# Shaping a minibinder for an OsmC family protein

The target is an OsmC family protein from unclassified Acidithiobacillales. Its site combines largely hydrophobic helical surfaces with neighboring loops.

Target sequence: MSRRVFRLRLEARYQEPENLIAELEAQSEEEGQWREFVLGPAVPGFLIFVYAIANCQHQNLRLGATECGLALDMADGLVEVVTDAAWRMESLHVRFEAQLRSGRATREDVDHVIARMRGCPVSVNLADIPDVEISVRLI

The 65-residue, three-helix binder starts as: SDVDFADMTAEQFEAWLRENGYDDIAELLGRLMEAYEKDGPKVPTDEQNEDLAQIFQVFAKAMQQ

The two are predicted to dock like this:
């Protein structure tokens, strides 16, 4: 069975007001090693797809946290996509950890952010994926 | 569908977009790649995030054929 695994990592720092992104770094996994992700002409086209998923998830995390009145300091996210030999997506796993600048998130805050991320227009178009996991920790 | 995404690079996808009537989307992809090459990973603007979403939607449709 020919499976393909794609992993992309985002690291972000934020600034006031409204959790504006101050710094963003992207890395992709190639041959078991993390390398700087470069959106250029030679990149595998499917990694553009994974990058768009990662950006959409991250944007909804940021906006969701902002709606809850949470101030973010930094976040680290991992997006993993697995396809079969026919390029059909078998799984989409999204995991973010975000550090608050101060205070703490309530359970309701976390639920709101997760709901935002699950409502991402990119992920809604992938409704037929049998294994979807989207999680966030606000610490 | 005649599209084989298994071996397609971003450059080849851009060419496919132009050949299939998505010239405006191909232009968006080209500008995003040029900006990324010039400055490396960047804080995406709201416009750039919207551009990525449009590119994603076309790519997703092509994959689901």
């Amino acid at each position: 069975m020919s499976r393909r695994v794609f992993r992309l990592r985002l690291e972000a720092r934020y600034q006031e007001p409204e959790n504006l992104i101050a710094e963003l770094e992207a890395q992709s996994e190639e041959e078991g090693q993390w390398r700087e992700f470069v959106l250029g002409p030679a990149v595998p086209g499917f990694l553009i797809f994974v990058y768009a998923i990662a950006n959409c998830q991250h944007q909804n995390l940021r906006l969701g946290a902002t709606e809850c009145g949470l101030a973010l300091d930094m976040a680290d996210g991992l997006v993993e996509v697995v396809t079969d030999a026919a390029w059909r997506m078998e799984s989409l796993h999204v995991r973010f950890e975000a550090q608050l600048r101060s205070g703490r998130a309530t359970r309701e805050d976390v639920d709101h952010v997760i709901a935002r991320m699950r409502g991402c227009p990119v992920s809604v178009n992938l409704a037929d994926i049998p294994d979807v996991e989207i999680s966030v920790r606000l610490i | 569908s005649d599209v084989d995404f298994a071996d397609m690079t971003a450059e080849q996808f851009e060419a496919w977009l132009r050949e299939n009537g998505y010239d405006d989307i191909a232009e968006l992809l080209g500008r995003l790649m040029e900006a990324y090459e010039k400055d490396g990973p960047k804080v995406p603007t709201d416009e750039q995030n919207e551009d990525l979403a449009q590119i994603f939607q076309v790519f997703a449709k092509a994959m689901q054929q």

Every structure and outcome here is computed, not measured. In the starting design, our first lead, binder M8, A10 and E11 form backbone hydrogen bonds with target P41, V43 and G45. Binder helix 2 lies along target F37 to G40, and helix 3 covers target F46 and F49. Each mutant is built on the current lead.

## The helical face and its loops

What does L29V+D46T do? It is predicted to be harmful. Binder L29 in helix 2 originally rests on target I48, while D46 in helix 3 grazes target Q59. The mutant cannot be placed reliably, so its contacts are unknown.

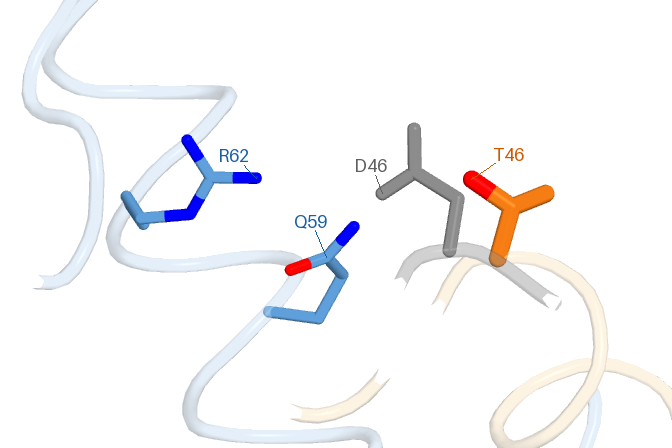
Binder D46T near target Q59 and R62, with the old side chain gray, the new one orange and target residues blue. Each close-up shows one of several predicted models, with close polar atoms joined by dashes; only those that persist from model to model count as bonds in the text.

How does Y22K+P41L+V43I+F59I fare? Predicted affinity is about unchanged, and the lead stays. In helix 3, I59 keeps target F49 but gives up G45 and F46. Gains may offset this: binder loop residue I43 reaches target E23, and binder D46 pairs with target R62.

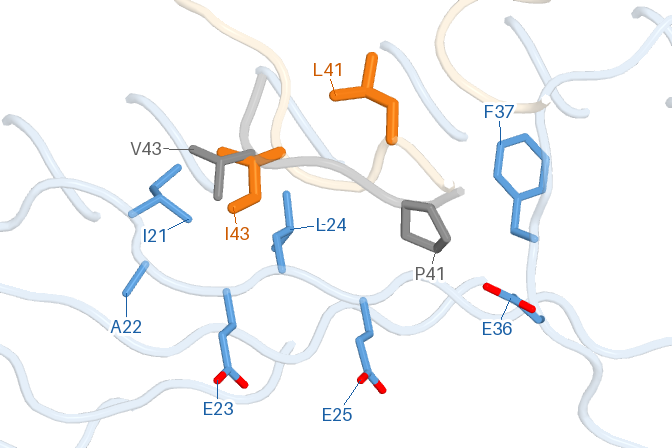
Binder V43I and P41L near target I21, E23 and L24.

What about A6G+F59Y? It is predicted to be helpful and becomes the current lead. Binder Y59 preserves the ring's packing against target G45, F46 and F49 and adds a hydrogen bond to the F46 backbone. That plausibly outweighs loop residue G6 loosening contact with target W87, though neither mutation is tested alone.

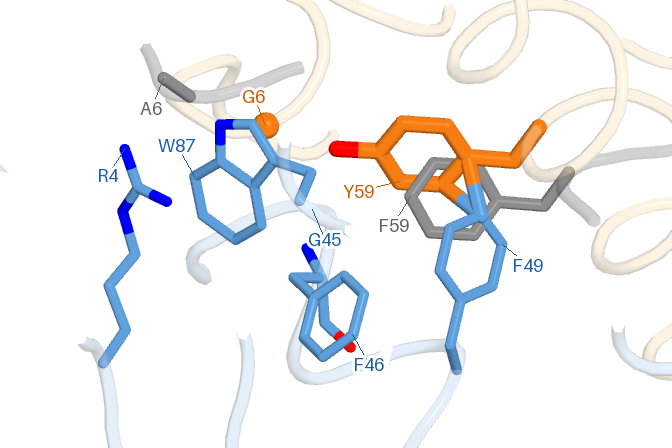
Binder F59Y and A6G beside target G45, F46, F49 and W87.

What follows from Q12E+E37Q+F56A+A60Y? Predicted affinity is higher, and all four mutations carry forward. Bulk shifts one turn along helix 3: A56 lets go of target V122, while Y60 spreads over target F49, M89 and L126, a hydrophobic patch that probably suits a ring. In helix 2, Q37 also gains target G40 and P41.

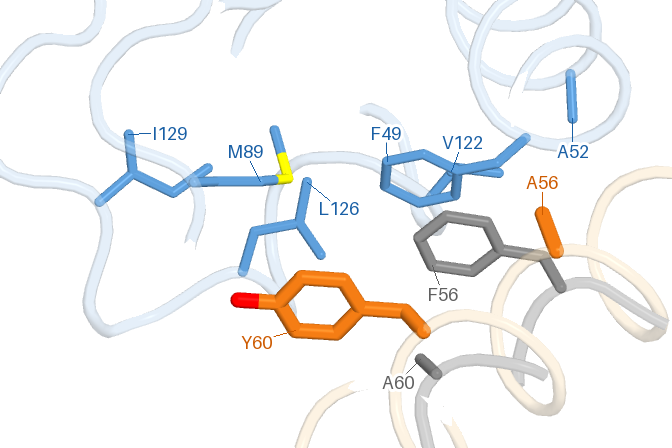
Binder F56A and A60Y beside target F49, M89, V122 and L126.

How does helix 3 take N49H+I55R? The mutant is far less likely to bind, by the model. Binder N49 originally meets target Q59, and I55 brushes target I48. A charge near that hydrophobic residue may be costly, but there is no dependable mutant pose to check.

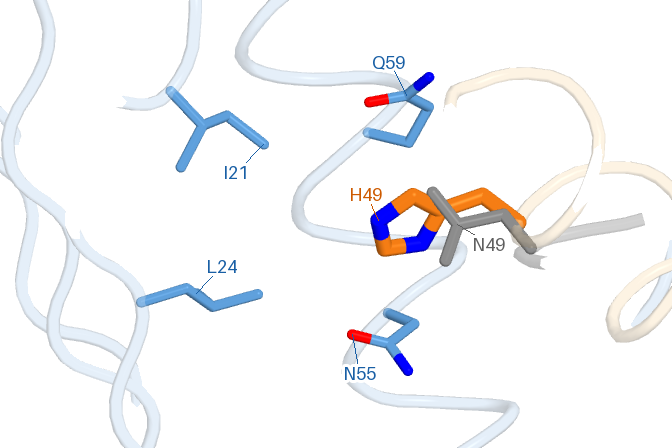
Binder N49H near target N55 and Q59.

## Around helix 2 and the connecting loop

What happens with Y36W+P44M? It is computed to be favorable and becomes the current lead. In helix 2, W36 trades a hydrogen bond to target Y51 for broader packing across target F37, V38, L39 and Y51, suggesting that coverage matters here. Binder loop residue M44 makes only glancing contacts, where proline rested on target L24.

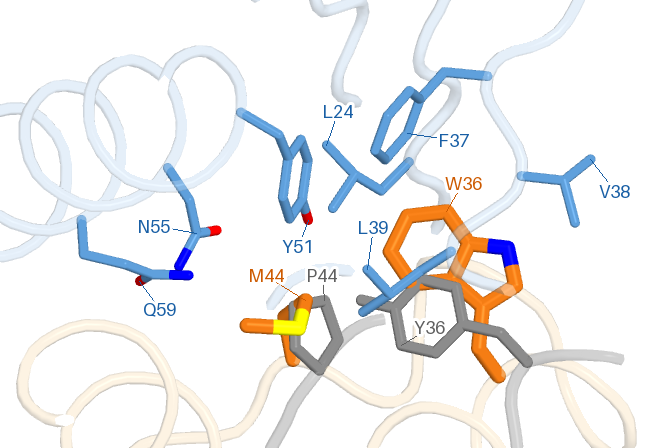
Binder Y36W and P44M near target L24, F37, V38, L39 and Y51.

And T9A+M33A+P41G+A53L? Predicted affinity is lower. Shortening binder M33 in helix 2 removes packing on target L39, G40 and P41, and binder G41 loses target L24. Gains such as binder L53 against target V122 apparently fail to compensate.

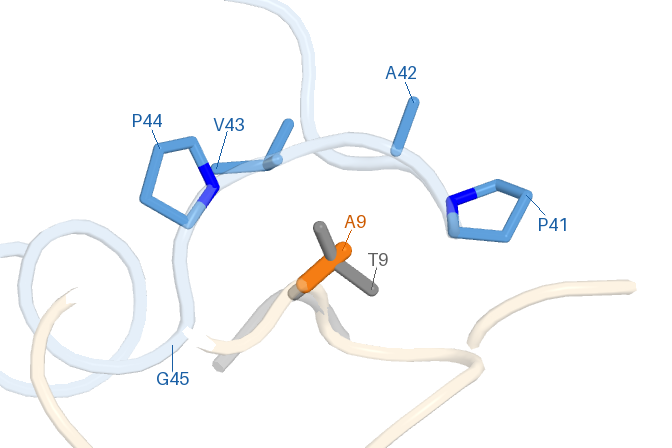
Binder T9A beside target P41, A42 and V43.

Where does L32V+M44S+D46R+M63D take the design? It is predicted to be very harmful, and the model finds no trustworthy pose. In the lead, binder D46 forms a salt bridge with target R62, and M63 in helix 3 lies against target F46 and W87. Reversing one charge and putting another beside aromatic rings could both hurt.

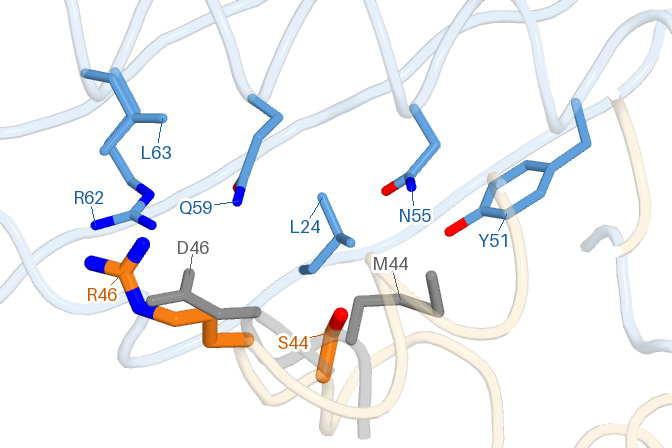
Binder M44S and D46R near target L24, Q59 and R62.

## The start of helix 1 and the end of helix 3

What is the effect of A10Y+M63K? Predicted affinity is much lower. Binder Y10 reaches target I48 but loses the backbone hydrogen bond to target P41. Binder K63 bonds to the backbone of target W87 but leaves F46. The new contacts seem poor substitutes for the old.

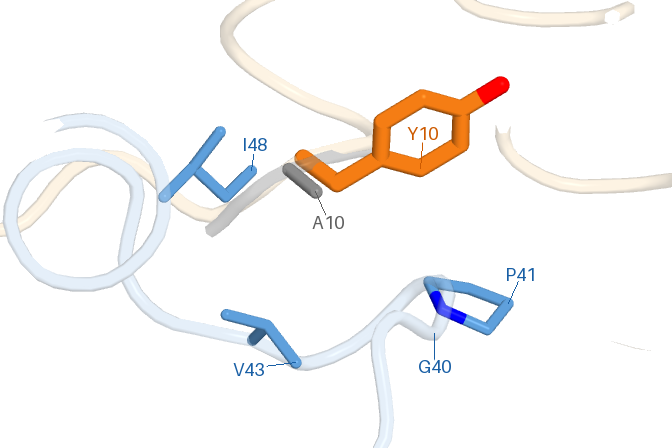
Binder A10Y beside target P41, V43 and I48.

How about L28K+D39Y+Q57M+Q64K? It is more likely to bind, by the model, and becomes the current lead. Binder M57 exchanges a hydrogen bond to the backbone of target P121 for packing on V122 and N125. Binder K64 forms a salt bridge with target D128. These probably matter more than K28 and Y39 in helix 2, which make no lasting target contact.

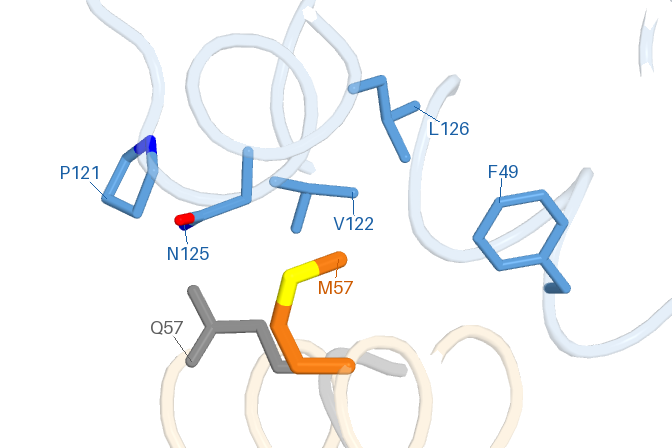
Binder Q57M beside target P121, V122 and N125.

## Along the target's glycine-proline loop

What does E14I+M33I change? It is predicted to be harmless, but does not replace the lead. Binder I33 covers target L39, G40 and P41 as methionine does, and position 14 in helix 1 stays out of the interface.

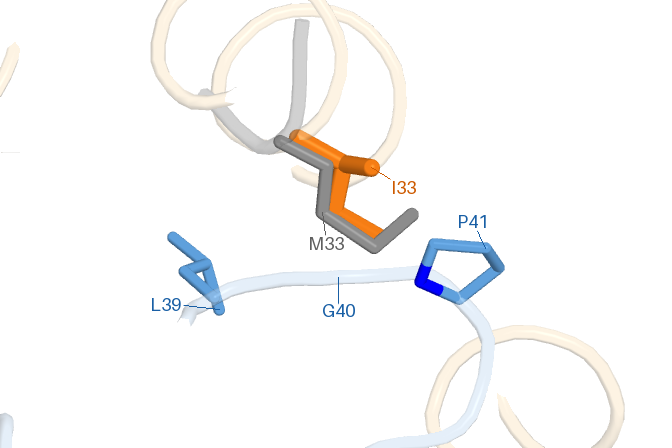
Binder M33I against target L39, G40 and P41.

How does M33W+W36F+N49S+Y60K compare? It is computed to be unfavorable. Binder W33 keeps its loop contacts and S49 bonds to target N55 and Q59, but the smaller F36 ring misses target V38. Binder K60 loses target M89 and the hydrogen bond that tyrosine makes to D128 in the lead. The salt bridge from binder K64 also disappears.

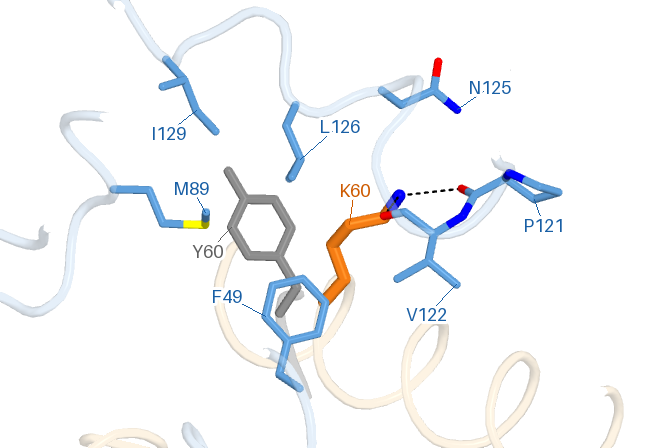
Binder Y60K near target F49, M89, V122 and L126.

What comes of E11D+L29N? Predicted affinity is far lower. Binder D11 retains its backbone bond and packing with target P41, while N29 loses a light touch on target I48. These contacts hardly explain the drop. Leucine may support the binder's own fold, which would fit the loss of packing on target F37 and W87 elsewhere.

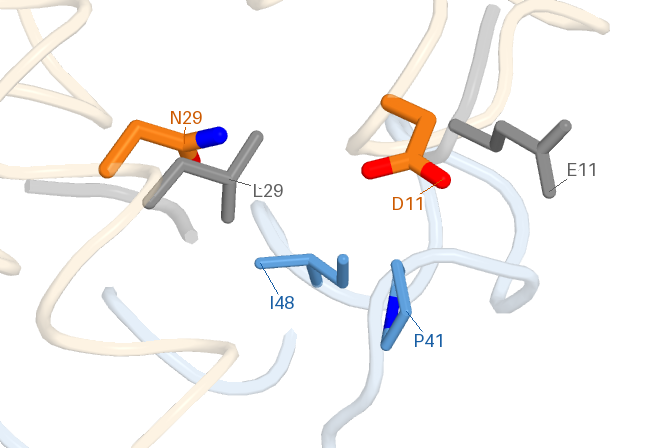
Binder E11D and L29N near target P41 and I48.

And G6A+M33E+W36Y+Y60V? This mutant is predicted to be harmful. Binder A6 regains target W87, and Y36 keeps tryptophan's partners. However, binder E33 loses target P41, and V60 reaches neither target M89 nor D128, which may account for the decline.

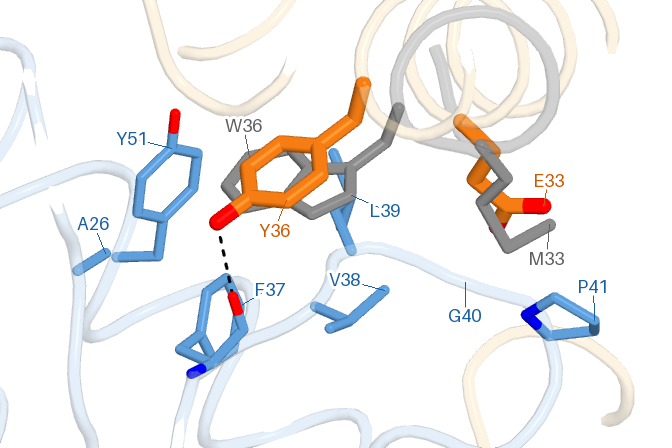
Binder W36Y and M33E beside target F37, L39, P41 and Y51.

## Helix 3 and its surroundings

What happens with G6M+A56Y+Y59W+Y60M? It is computed to be strongly unfavorable. Binder M6 and Y56 add packing, but W59 loses target F46 and M60 only skims target F49. A ring at binder position 56 apparently cannot make up for the tyrosines lost at 59 and 60.

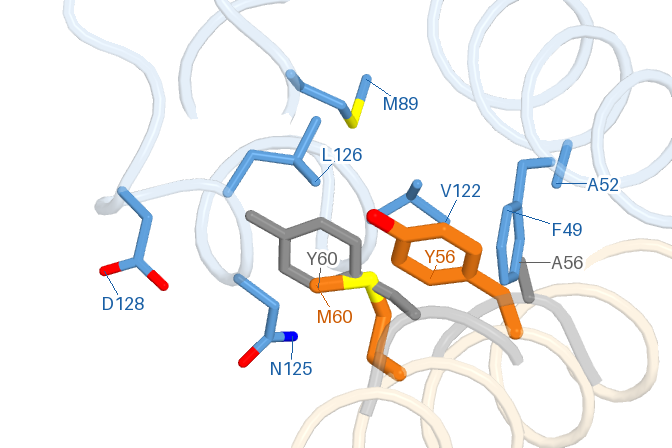
Binder Y60M and A56Y near target F49, M89, L126 and D128.

How does G6L+L29K+L32D+A56G do? It is much less likely to bind, by the model. Binder L6 settles against target F46 and W87, and the small losses at the interface explain little. Charges replacing two leucines in helix 2, plus a flexible glycine in helix 3, may destabilize the binder.

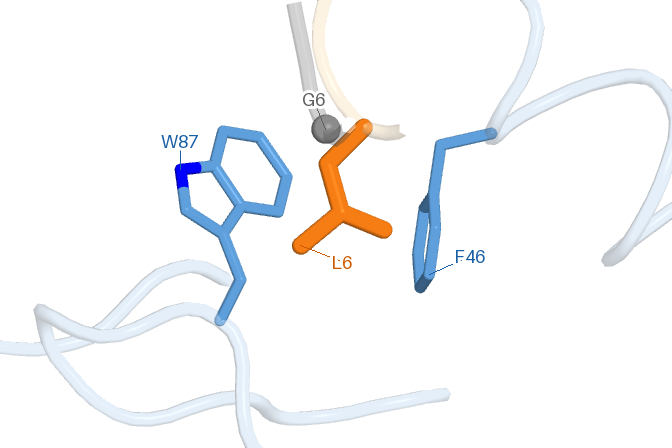
Binder G6L beside target F46 and W87.

What about M33I+Q48P? Predicted affinity is roughly level, so the lead stays. Binder P48 in helix 3 gains target Q59 and L63, while binder N49 loses its contacts and I33 slips off target L39. The changes may cancel out.

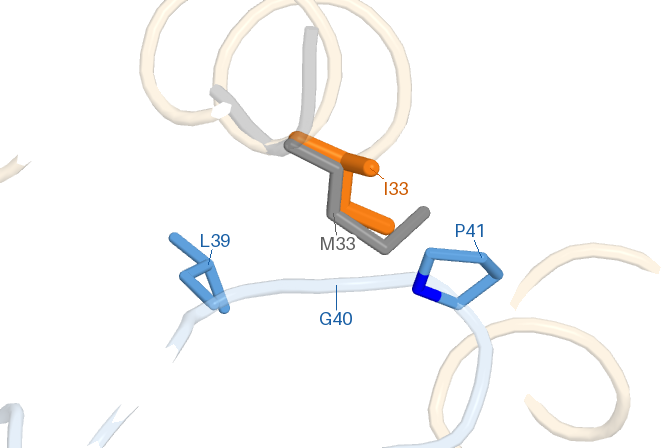
Binder M33I near target L39, G40 and P41.

What results from A10M+N49Q+Y60D+K64A? It is predicted to be very harmful. Binder M10 adds packing and keeps its backbone bonds, but Q49 loses the bond to target N55. Binder D60 retains only target F49, and A64 cannot pair with target D128. Stripping the end of helix 3 is a plausible cause.

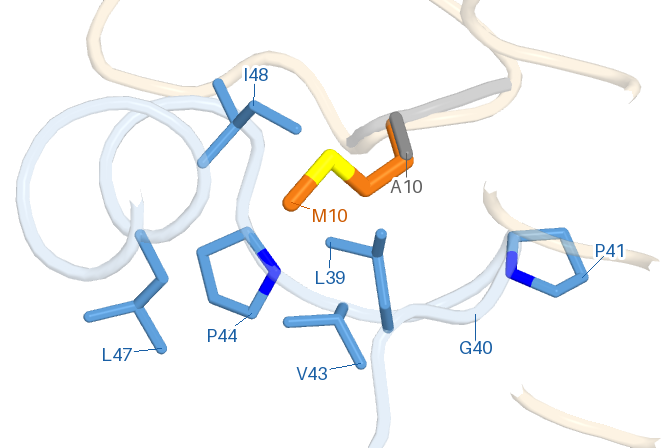
Binder A10M among target L39, P41, V43 and I48.

How does D7E+A56E+M57N+Y60K turn out? Predicted affinity is much lower. Binder N57 loses target V122 and N125, and K60 swaps all of tyrosine's contacts for a bond to the target N125 backbone. Binder E56 puts an acidic side chain against target F49 and L126, probably a poor match, while loop residue E7 stays peripheral.

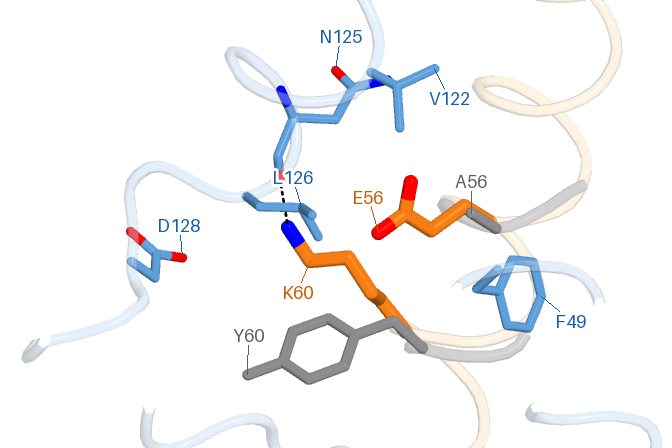
Binder Y60K and A56E near target F49, N125 and L126, with the old binder laid onto the new pose.

## What the target wants

The best design is the lead produced by L28K+D39Y+Q57M+Q64K, which also carries A6G+F59Y, Q12E+E37Q+F56A+A60Y and Y36W+P44M. Its predicted affinity is far higher than the starting design's, and its interface is modelled with confidence.

Final sequence: SDVDFGDMTAEEFEAWLRENGYDDIAEKLGRLMEAWQKYGPKVMTDEQNEDLAQIAMVYYKAMKQ

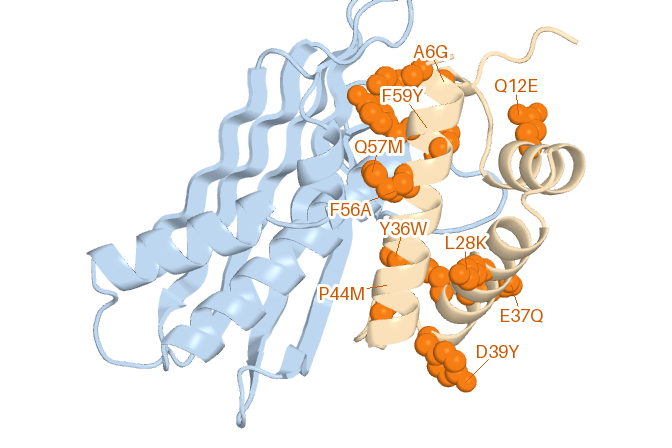
The final complex, with the target pale blue, the binder pale orange and side chains that differ from the start as orange spheres.

Because the mutations come in groups, preferences at single positions are inferences. The predictions favor keeping the backbone bonds from binder M8, A10 and E11 to target P41, V43 and G45. Along target F37 to P41, they favor methionine or isoleucine at binder position 33 and a broad tryptophan ring at 36.

On helix 3, they favor Y59 and Y60 around target F49, each combining packing with a hydrogen bond, alongside a small alanine at 56. Binder M57 and M63 supply hydrophobic contacts with target V122 and with F46 and W87, respectively, while binder K64 complements target D128.

The predictions argue against replacing binder L29 or Y60, enlarging A10, or putting charge at binder positions 32, 55, 56 and 63. Added contacts alone are no assurance of higher predicted affinity when existing ones are lost along the way.